Researcher: A glutamate lies among largely nonpolar side chains at this site on an ABC transporter permease from Gelidibacter.

The target sequence is: MKALEIPITDLDSIKKLIPHREPMIMVDSLLEFNDGEALVGFTILKDNIFLNNDEFSETGLIEHMAQAAALYIGFKNHTKEQSAKEGFIASIKKLNIQMLPKVDQVITTEVSIIHEIMHMSTVKLSTFSNGIEIANAQMNTVLKEDE

The starting 77-residue minibinder is: MTFDEVMDRVKELLKDGLPGADEAAALVDAHKDPDERAIVKRYLITLLIGIEVNQPIAAGNSNDIDLDVRPYGWKLQ

Backbone model:
């Protein structure tokens, strides 16, 4: 099969990189990728389970950020011909949410790897809507080991 | 229960925060289809994280949250 090329904007290709599935998939594109960095996109559609009165919730935004980090890791592993691995949030630090996006808005999240050790990554996440930062966080993530 | 029914029930059980968390975890662990169980487990974990995050925001303090969070779904048994 042909290698996946950036930008990746079809959901079927995104699903090859992460284990998340409907209704719990909160990313839909990988727009840029460099060593230690990625730009991830997401359009907030009307059927999103984290909408409250047409507003994408804090909980949804946190999940989007976590999945953006997972997408970076998934693409990096995919380029090394490794299978997608399940991961989870071990901790959240320095979470700031300035604004919640609305239905039909497109958000983008910059993923920056701060530190990696074994199965753990420290990542910085900055989420934008219309060029304005609406949230940022630092997360420690852990990959589930293969069985 | 169907997948949609489990998803709805988990949300309802957590509507008032953590008191419903043990019952929600038991419901998720009882779901038979492994693919669906993985999805609803993720949903439960995300809702639990959201509860923890919203506590500092509701208090009007900084959104700087230092969580010592293990993966919830692994340990809610």
């Amino acid at each position: 099969m042909k290698a996946l090329e950036i930008p990746i904007t079809d959901l079927d290709s995104i699903k090859k990189l992460i284990p998340h599935r409907e209704p719990m998939i909160m990313v839909d594109s990988l727009l840029e990728f460099n060593d230690g960095e990625a730009l991830v996109g997401f359009t907030i559609l009307k059927d999103n389970i984290f909408l409250n009165n047409d507003e994408f919730s804090e909980t949804g935004l946190i999940e989007h950020m976590a999945q953006a980090a997972a997408l970076y890791i998934g693409f990096k592993n995919h380029t090394k011909e490794q299978s997608a691995k399940e991961g989870f949030i071990a901790s959240i630090k320095k979470l700031n949410i300035q604004m919640l996006p609305k239905v039909d808005q497109v958000i983008t999240t910059e993923v920056s790897i701060i530190h990696e050790i074994m199965h753990m990554s420290t990542v910085k996440l900055s989420t934008f809507s219309n060029g304005i930062e609406i949230a940022n966080a630092q997360m420690n993530t852990v990959l589930k080991e293969d069985e | 229960m169907t997948f949609d029914e489990v998803m709805d029930r988990v949300k309802e059980l957590l509507k008032d925060g953590l008191p419903g968390a043990d019952e929600a975890a038991a419901l998720v662990d009882a779901h038979k289809d492994p693919d669906e169980r993985a999805i609803v487990k993720r949903y439960l974990i995300t809702l639990l994280i959201g509860i923890e995050v919203n506590q500092p925001i509701a208090a009007g303090n900084s959104n700087d949250i230092d969580l010592d969070v293990r993966p919830y779904g692994w340990k809610l048994q």

How do they meet?

Modeller: The structures, and every verdict on whether a change helps, hurts or preserves binding, are computed rather than measured. That glutamate is target E63, which hydrogen-bonds to T46 on the binder's third helix. This helix also covers target M24, I49, F50 and I62, while the loop after it follows the target strand around A90 and I92.

Researcher: What does N54Y do in the third helix?

Modeller: It ranks about the same, so the parent sequence stays. Asparagine grazes target E58 and the larger tyrosine rests against it, without a predicted benefit.

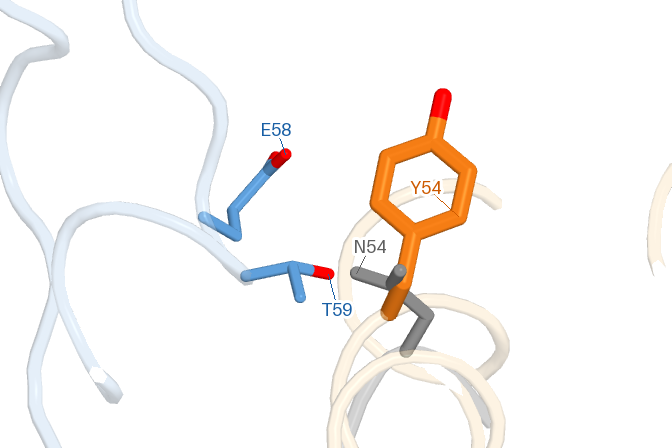
N54Y near target E58 and T59, with the old side chain gray, the new one orange and target residues blue. Each close-up shows one of several predicted models, with close polar atoms joined by dashes; a bond that most other predictions lack is treated as absent in the text.

Researcher: And T46H, in the same helix?

Modeller: That candidate ranks far worse. Threonine sits against target F50 while bonding to E63. Histidine yields no reliable pose, so I can only infer that its ring is too bulky there.

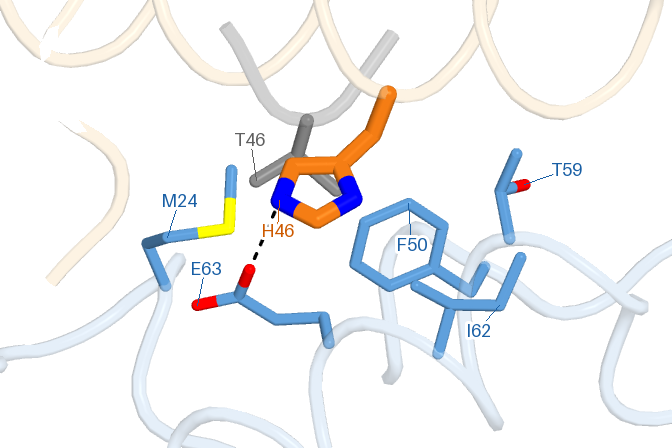
T46H beside target F50, I62 and E63.

Researcher: What about T46Y?

Modeller: It is a far poorer predicted binder, with no trustworthy placement. Tyrosine retains a hydroxyl, but presumably holds it too far out to reproduce threonine's bond to target E63.

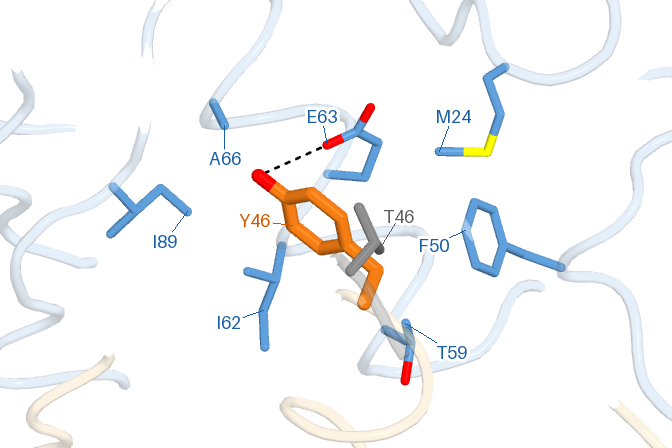
T46Y among target F50, E63, A66 and I89.

Researcher: And T46K?

Modeller: Lysine comes out far behind too, so T46 stays. Its charge could in principle complement target E63, yet no dependable pose emerges. All three replacements are larger than threonine, suggesting limited room.

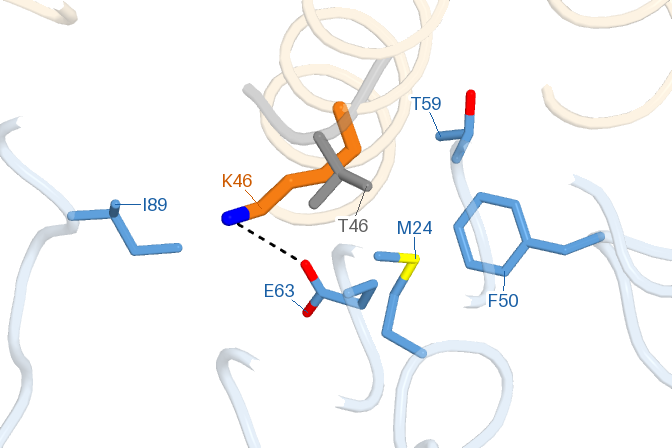
T46K near target M24, F50 and E63.

Researcher: How does P56A+P71V fare, spanning the third helix and the loop?

Modeller: It ranks far better and becomes the parent sequence. Binder position 56 has no lasting target contact either way, and 71 loses a glancing touch on target F88. Elsewhere, binder I49 now meets target I62, and binder R70 gains a backbone hydrogen bond with target A90. Removing prolines may let the backbone settle, but neither change can be credited alone.

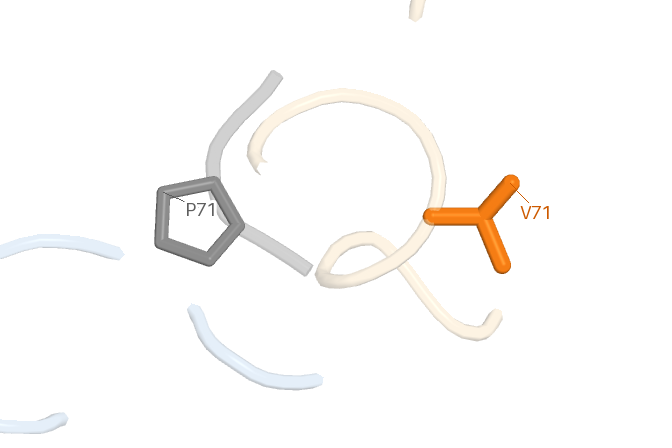
P71V, with the old binder laid onto the new pose and no target residue near enough to draw.

Researcher: What about Y43W+D66F, also in that helix and loop?

Modeller: The pair ranks worse and is dropped. Tryptophan covers target M24, I49 and F50, as tyrosine does. Phenylalanine gives up aspartate's hydrogen bond to the target K94 backbone and only skims A90 and S91, while binder I65 switches its backbone pairing from target K94 to I92. The disturbed loop may be responsible, though the changes aren't separated.

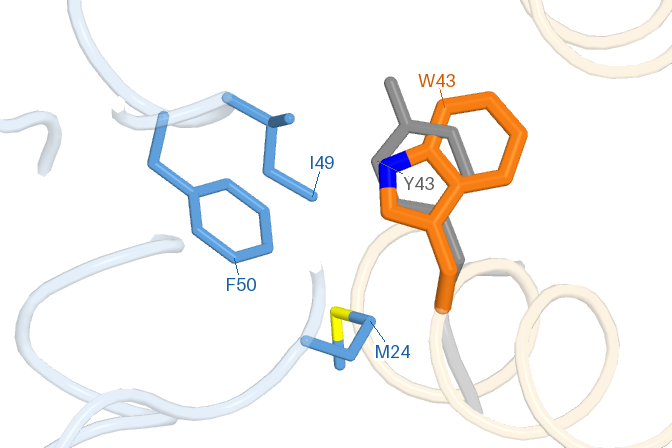
Y43W against target M24, I49 and F50.

Researcher: And R42L in the third helix?

Modeller: Predicted binding is essentially unchanged, and arginine stays. It hydrogen-bonds to target H20 and forms a salt bridge with E86, whereas leucine lies against H20 and M24. Nonpolar contact may offset the lost polar bonds.

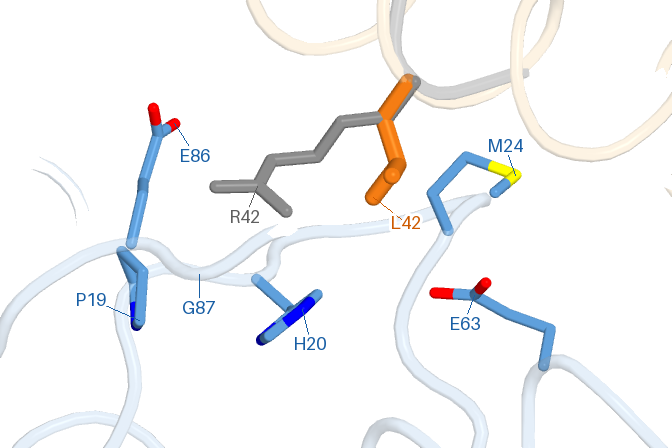
R42L near target H20, M24 and E86.

Researcher: What does W74Y do, near the binder's end?

Modeller: It comes out level and isn't kept. Neither ring holds a consistent target contact in this parent sequence, which may explain the indifference.

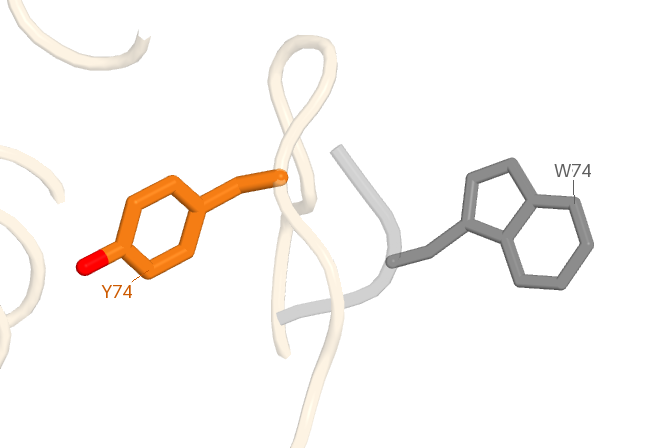
W74Y, with the old binder laid onto the new pose and no target residue within drawing range.

Researcher: And N63T, early in the loop?

Modeller: The ranking hardly moves, so the parent sequence stands. Asparagine brushes target L95 and N96, and threonine brushes K94 and L95. Neighbouring hydrogen bonds to the target backbone disappear without an evident cost.

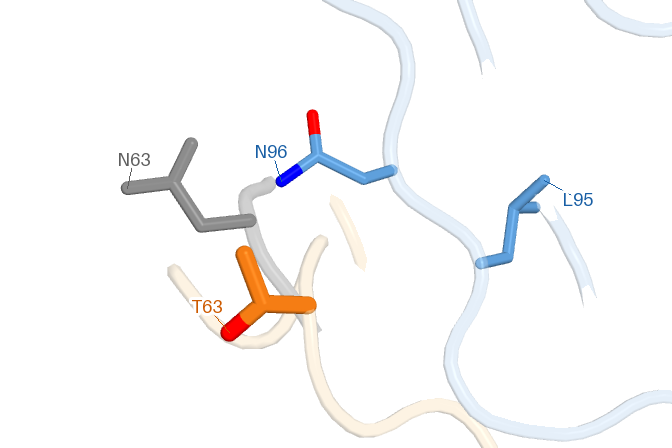
N63T beside target L95 and N96.

Researcher: How about L67F, further along?

Modeller: It ties with the parent sequence and is set aside. Leucine contacts target I92 and pairs with its backbone. With phenylalanine the pose shifts: the ring spreads across target I89 through I92, and the backbone bond moves to A90. Contacts seem to be traded evenly.

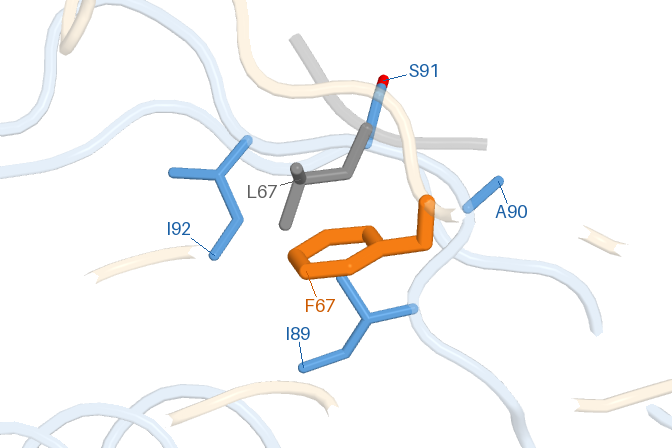
L67F along target I89 through I92, with the old binder laid onto the new pose.

Researcher: What happens with N63K?

Modeller: It is predicted to bind more tightly and is carried forward. Lysine, like asparagine, only grazes target L95 and N96, though neighbouring binder D64 gains contact with target K94. The contacts don't clearly explain the gain.

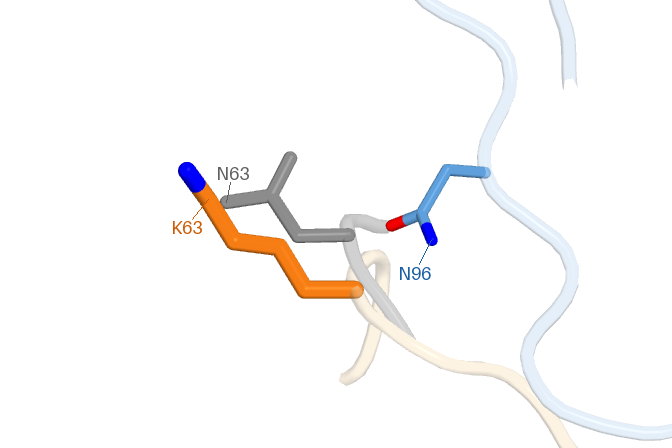
N63K near target N96.

Researcher: And R42T+V69Y, in the helix and loop?

Modeller: That candidate falls behind in the prediction and is discarded. Position 42 exchanges target H20 for M24. Valine at 69 touches target I89, A90 and I92 and bonds to the A90 backbone; tyrosine touches S91 and I92 without that bond. Weaker strand pairing is plausible, but either change could contribute.

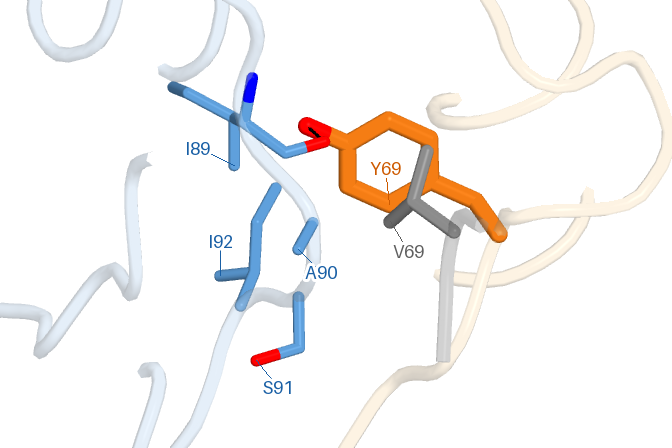
V69Y beside target I89, A90, S91 and I92.

Researcher: What about V69L alone?

Modeller: It ranks better, giving a new parent sequence. Leucine also moves its side-chain contacts to target S91 and I92, but preserves the A90 backbone bond. Binder I65 gains contact with target L95, and binder W74 leaves target F88 for I62 and A66. Leucine may help seat the surrounding loop on this nonpolar surface.

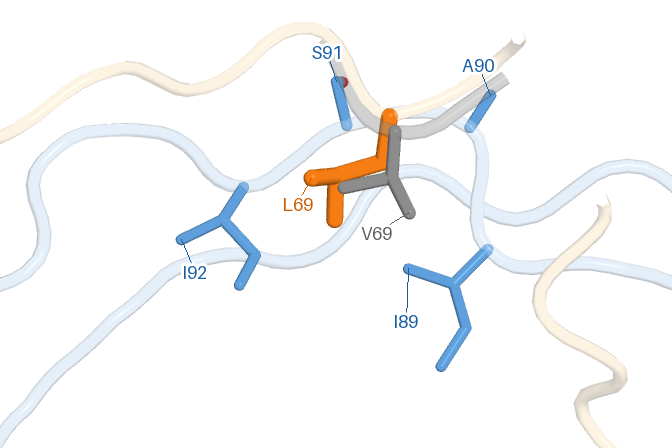
V69L beside target I89, A90, S91 and I92.

Researcher: How does Y43L compare?

Modeller: It ranks about equally, and tyrosine remains. Both residues cover target M24, I49 and F50, so this greasy patch apparently doesn't require an aromatic ring.

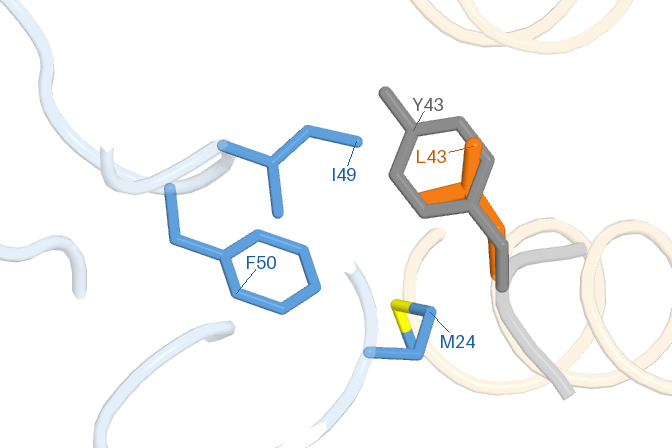
Y43L against target M24, I49 and F50.

Researcher: And W74Y on this parent sequence?

Modeller: Again the prediction is level, so tryptophan stays. Here it touches target I62, A66 and I89. Tyrosine loses I62 but hydrogen-bonds to target E63, perhaps in compensation, and both pair with the I89 backbone.

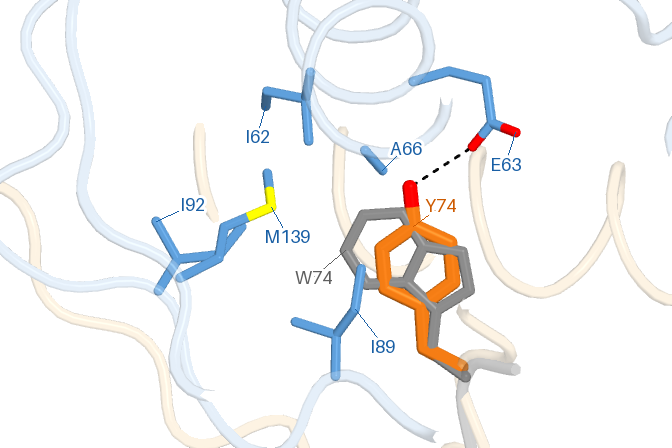
W74Y among target I62, E63, A66 and I89.

Researcher: What does I65S+L67T do in the loop?

Modeller: It is predicted to bind far more weakly and is rejected. The original residues lie against target L95 and I92 and make backbone bonds with I92, K94 and L95. Their small polar replacements make only faint contact, the pose shifts, and binder D64 loses contacts too. The hydrophobic side chains probably hold the loop in register, though their separate shares are unknown.

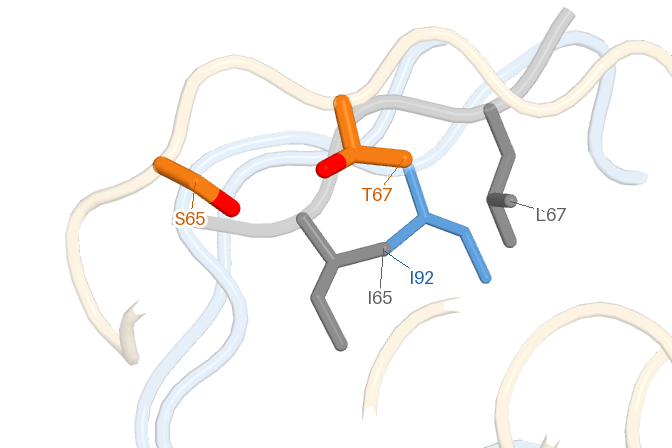
I65S+L67T near target I92, with the old binder laid onto the new pose.

Researcher: And I39M in the third helix?

Modeller: There is no appreciable change in rank, and isoleucine stays. Either side chain rests on target R21 and M24. Binder R42 trades its hydrogen bond to target H20 for a salt bridge with E63, apparently an even exchange.

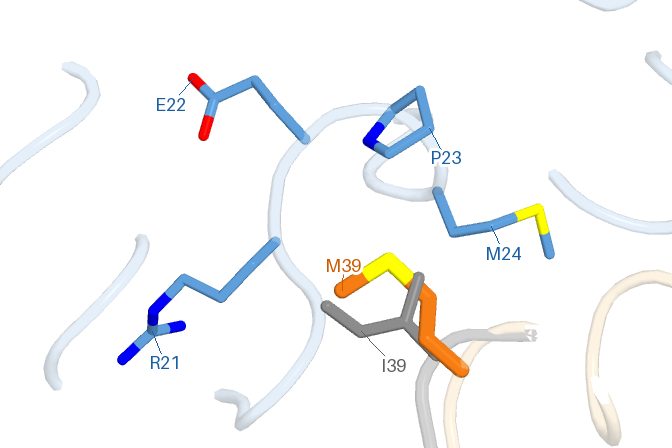
I39M beside target R21, P23 and M24.

Researcher: What about G73I in the loop?

Modeller: It is a poorer predicted binder. Isoleucine presses on target F88, which glycine scarcely reaches, but binder R70 loses its backbone bond to target A90 and binder I65 its side-chain contact with target L95. Despite other contacts gained, the loop may need glycine's flexibility.

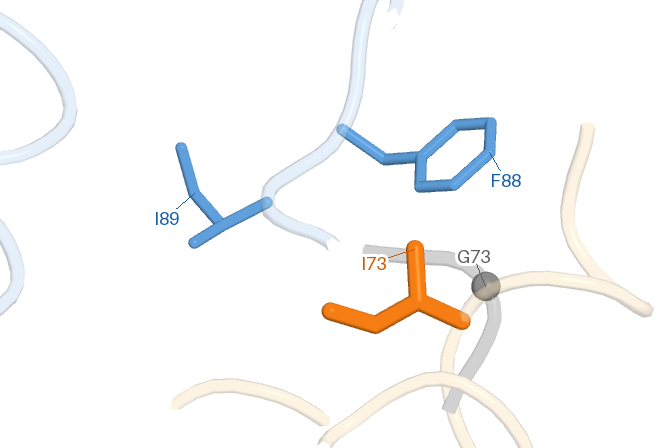
G73I near target F88 and I89.

Researcher: Which design is best overall?

Modeller: P56A+N63K+V69L+P71V, which ranks far better than the start and has a confidently predicted interface.

Its sequence is: MTFDEVMDRVKELLKDGLPGADEAAALVDAHKDPDERAIVKRYLITLLIGIEVNQAIAAGNSKDIDLDLRVYGWKLQ

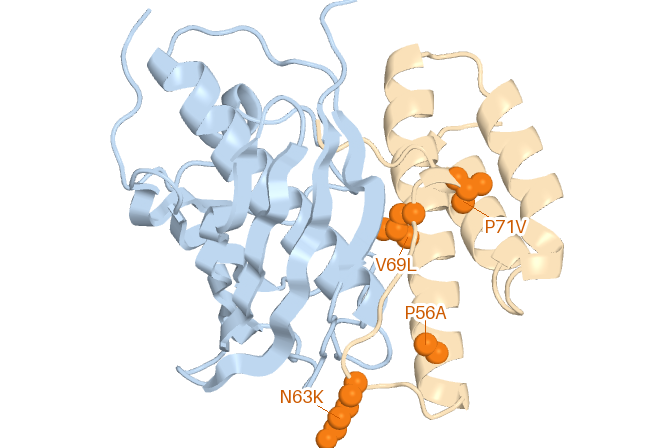
The final complex, with the target pale blue, the binder pale orange and side chains that differ from the start as orange spheres.

Researcher: So what does this target want from a binder?

Modeller: The predictions favor a helix across its nonpolar patch and a loop paired with its strand. On the binder helix, they favor small, hydroxyl-bearing T46 facing target E63, with hydrophobic side chains at 39 and 43 covering target M24 and its neighbours. Those two positions and 42 tolerate some variation.

In the binder loop, they favor backbone hydrogen bonds along target G87 to L95, supported by hydrophobic residues at 65 and 67, leucine at 69 and an aromatic ring at 74. Binder L76, never varied, adds nonpolar contact around target A70 and I73. Lysine at 63 and joint replacement of the prolines at 56 and 71 are also preferred, despite little direct contact.

They disfavor large residues at binder 46, small polar ones at 65 and 67 together, and added bulk in the loop that costs hydrogen bonds to the target backbone.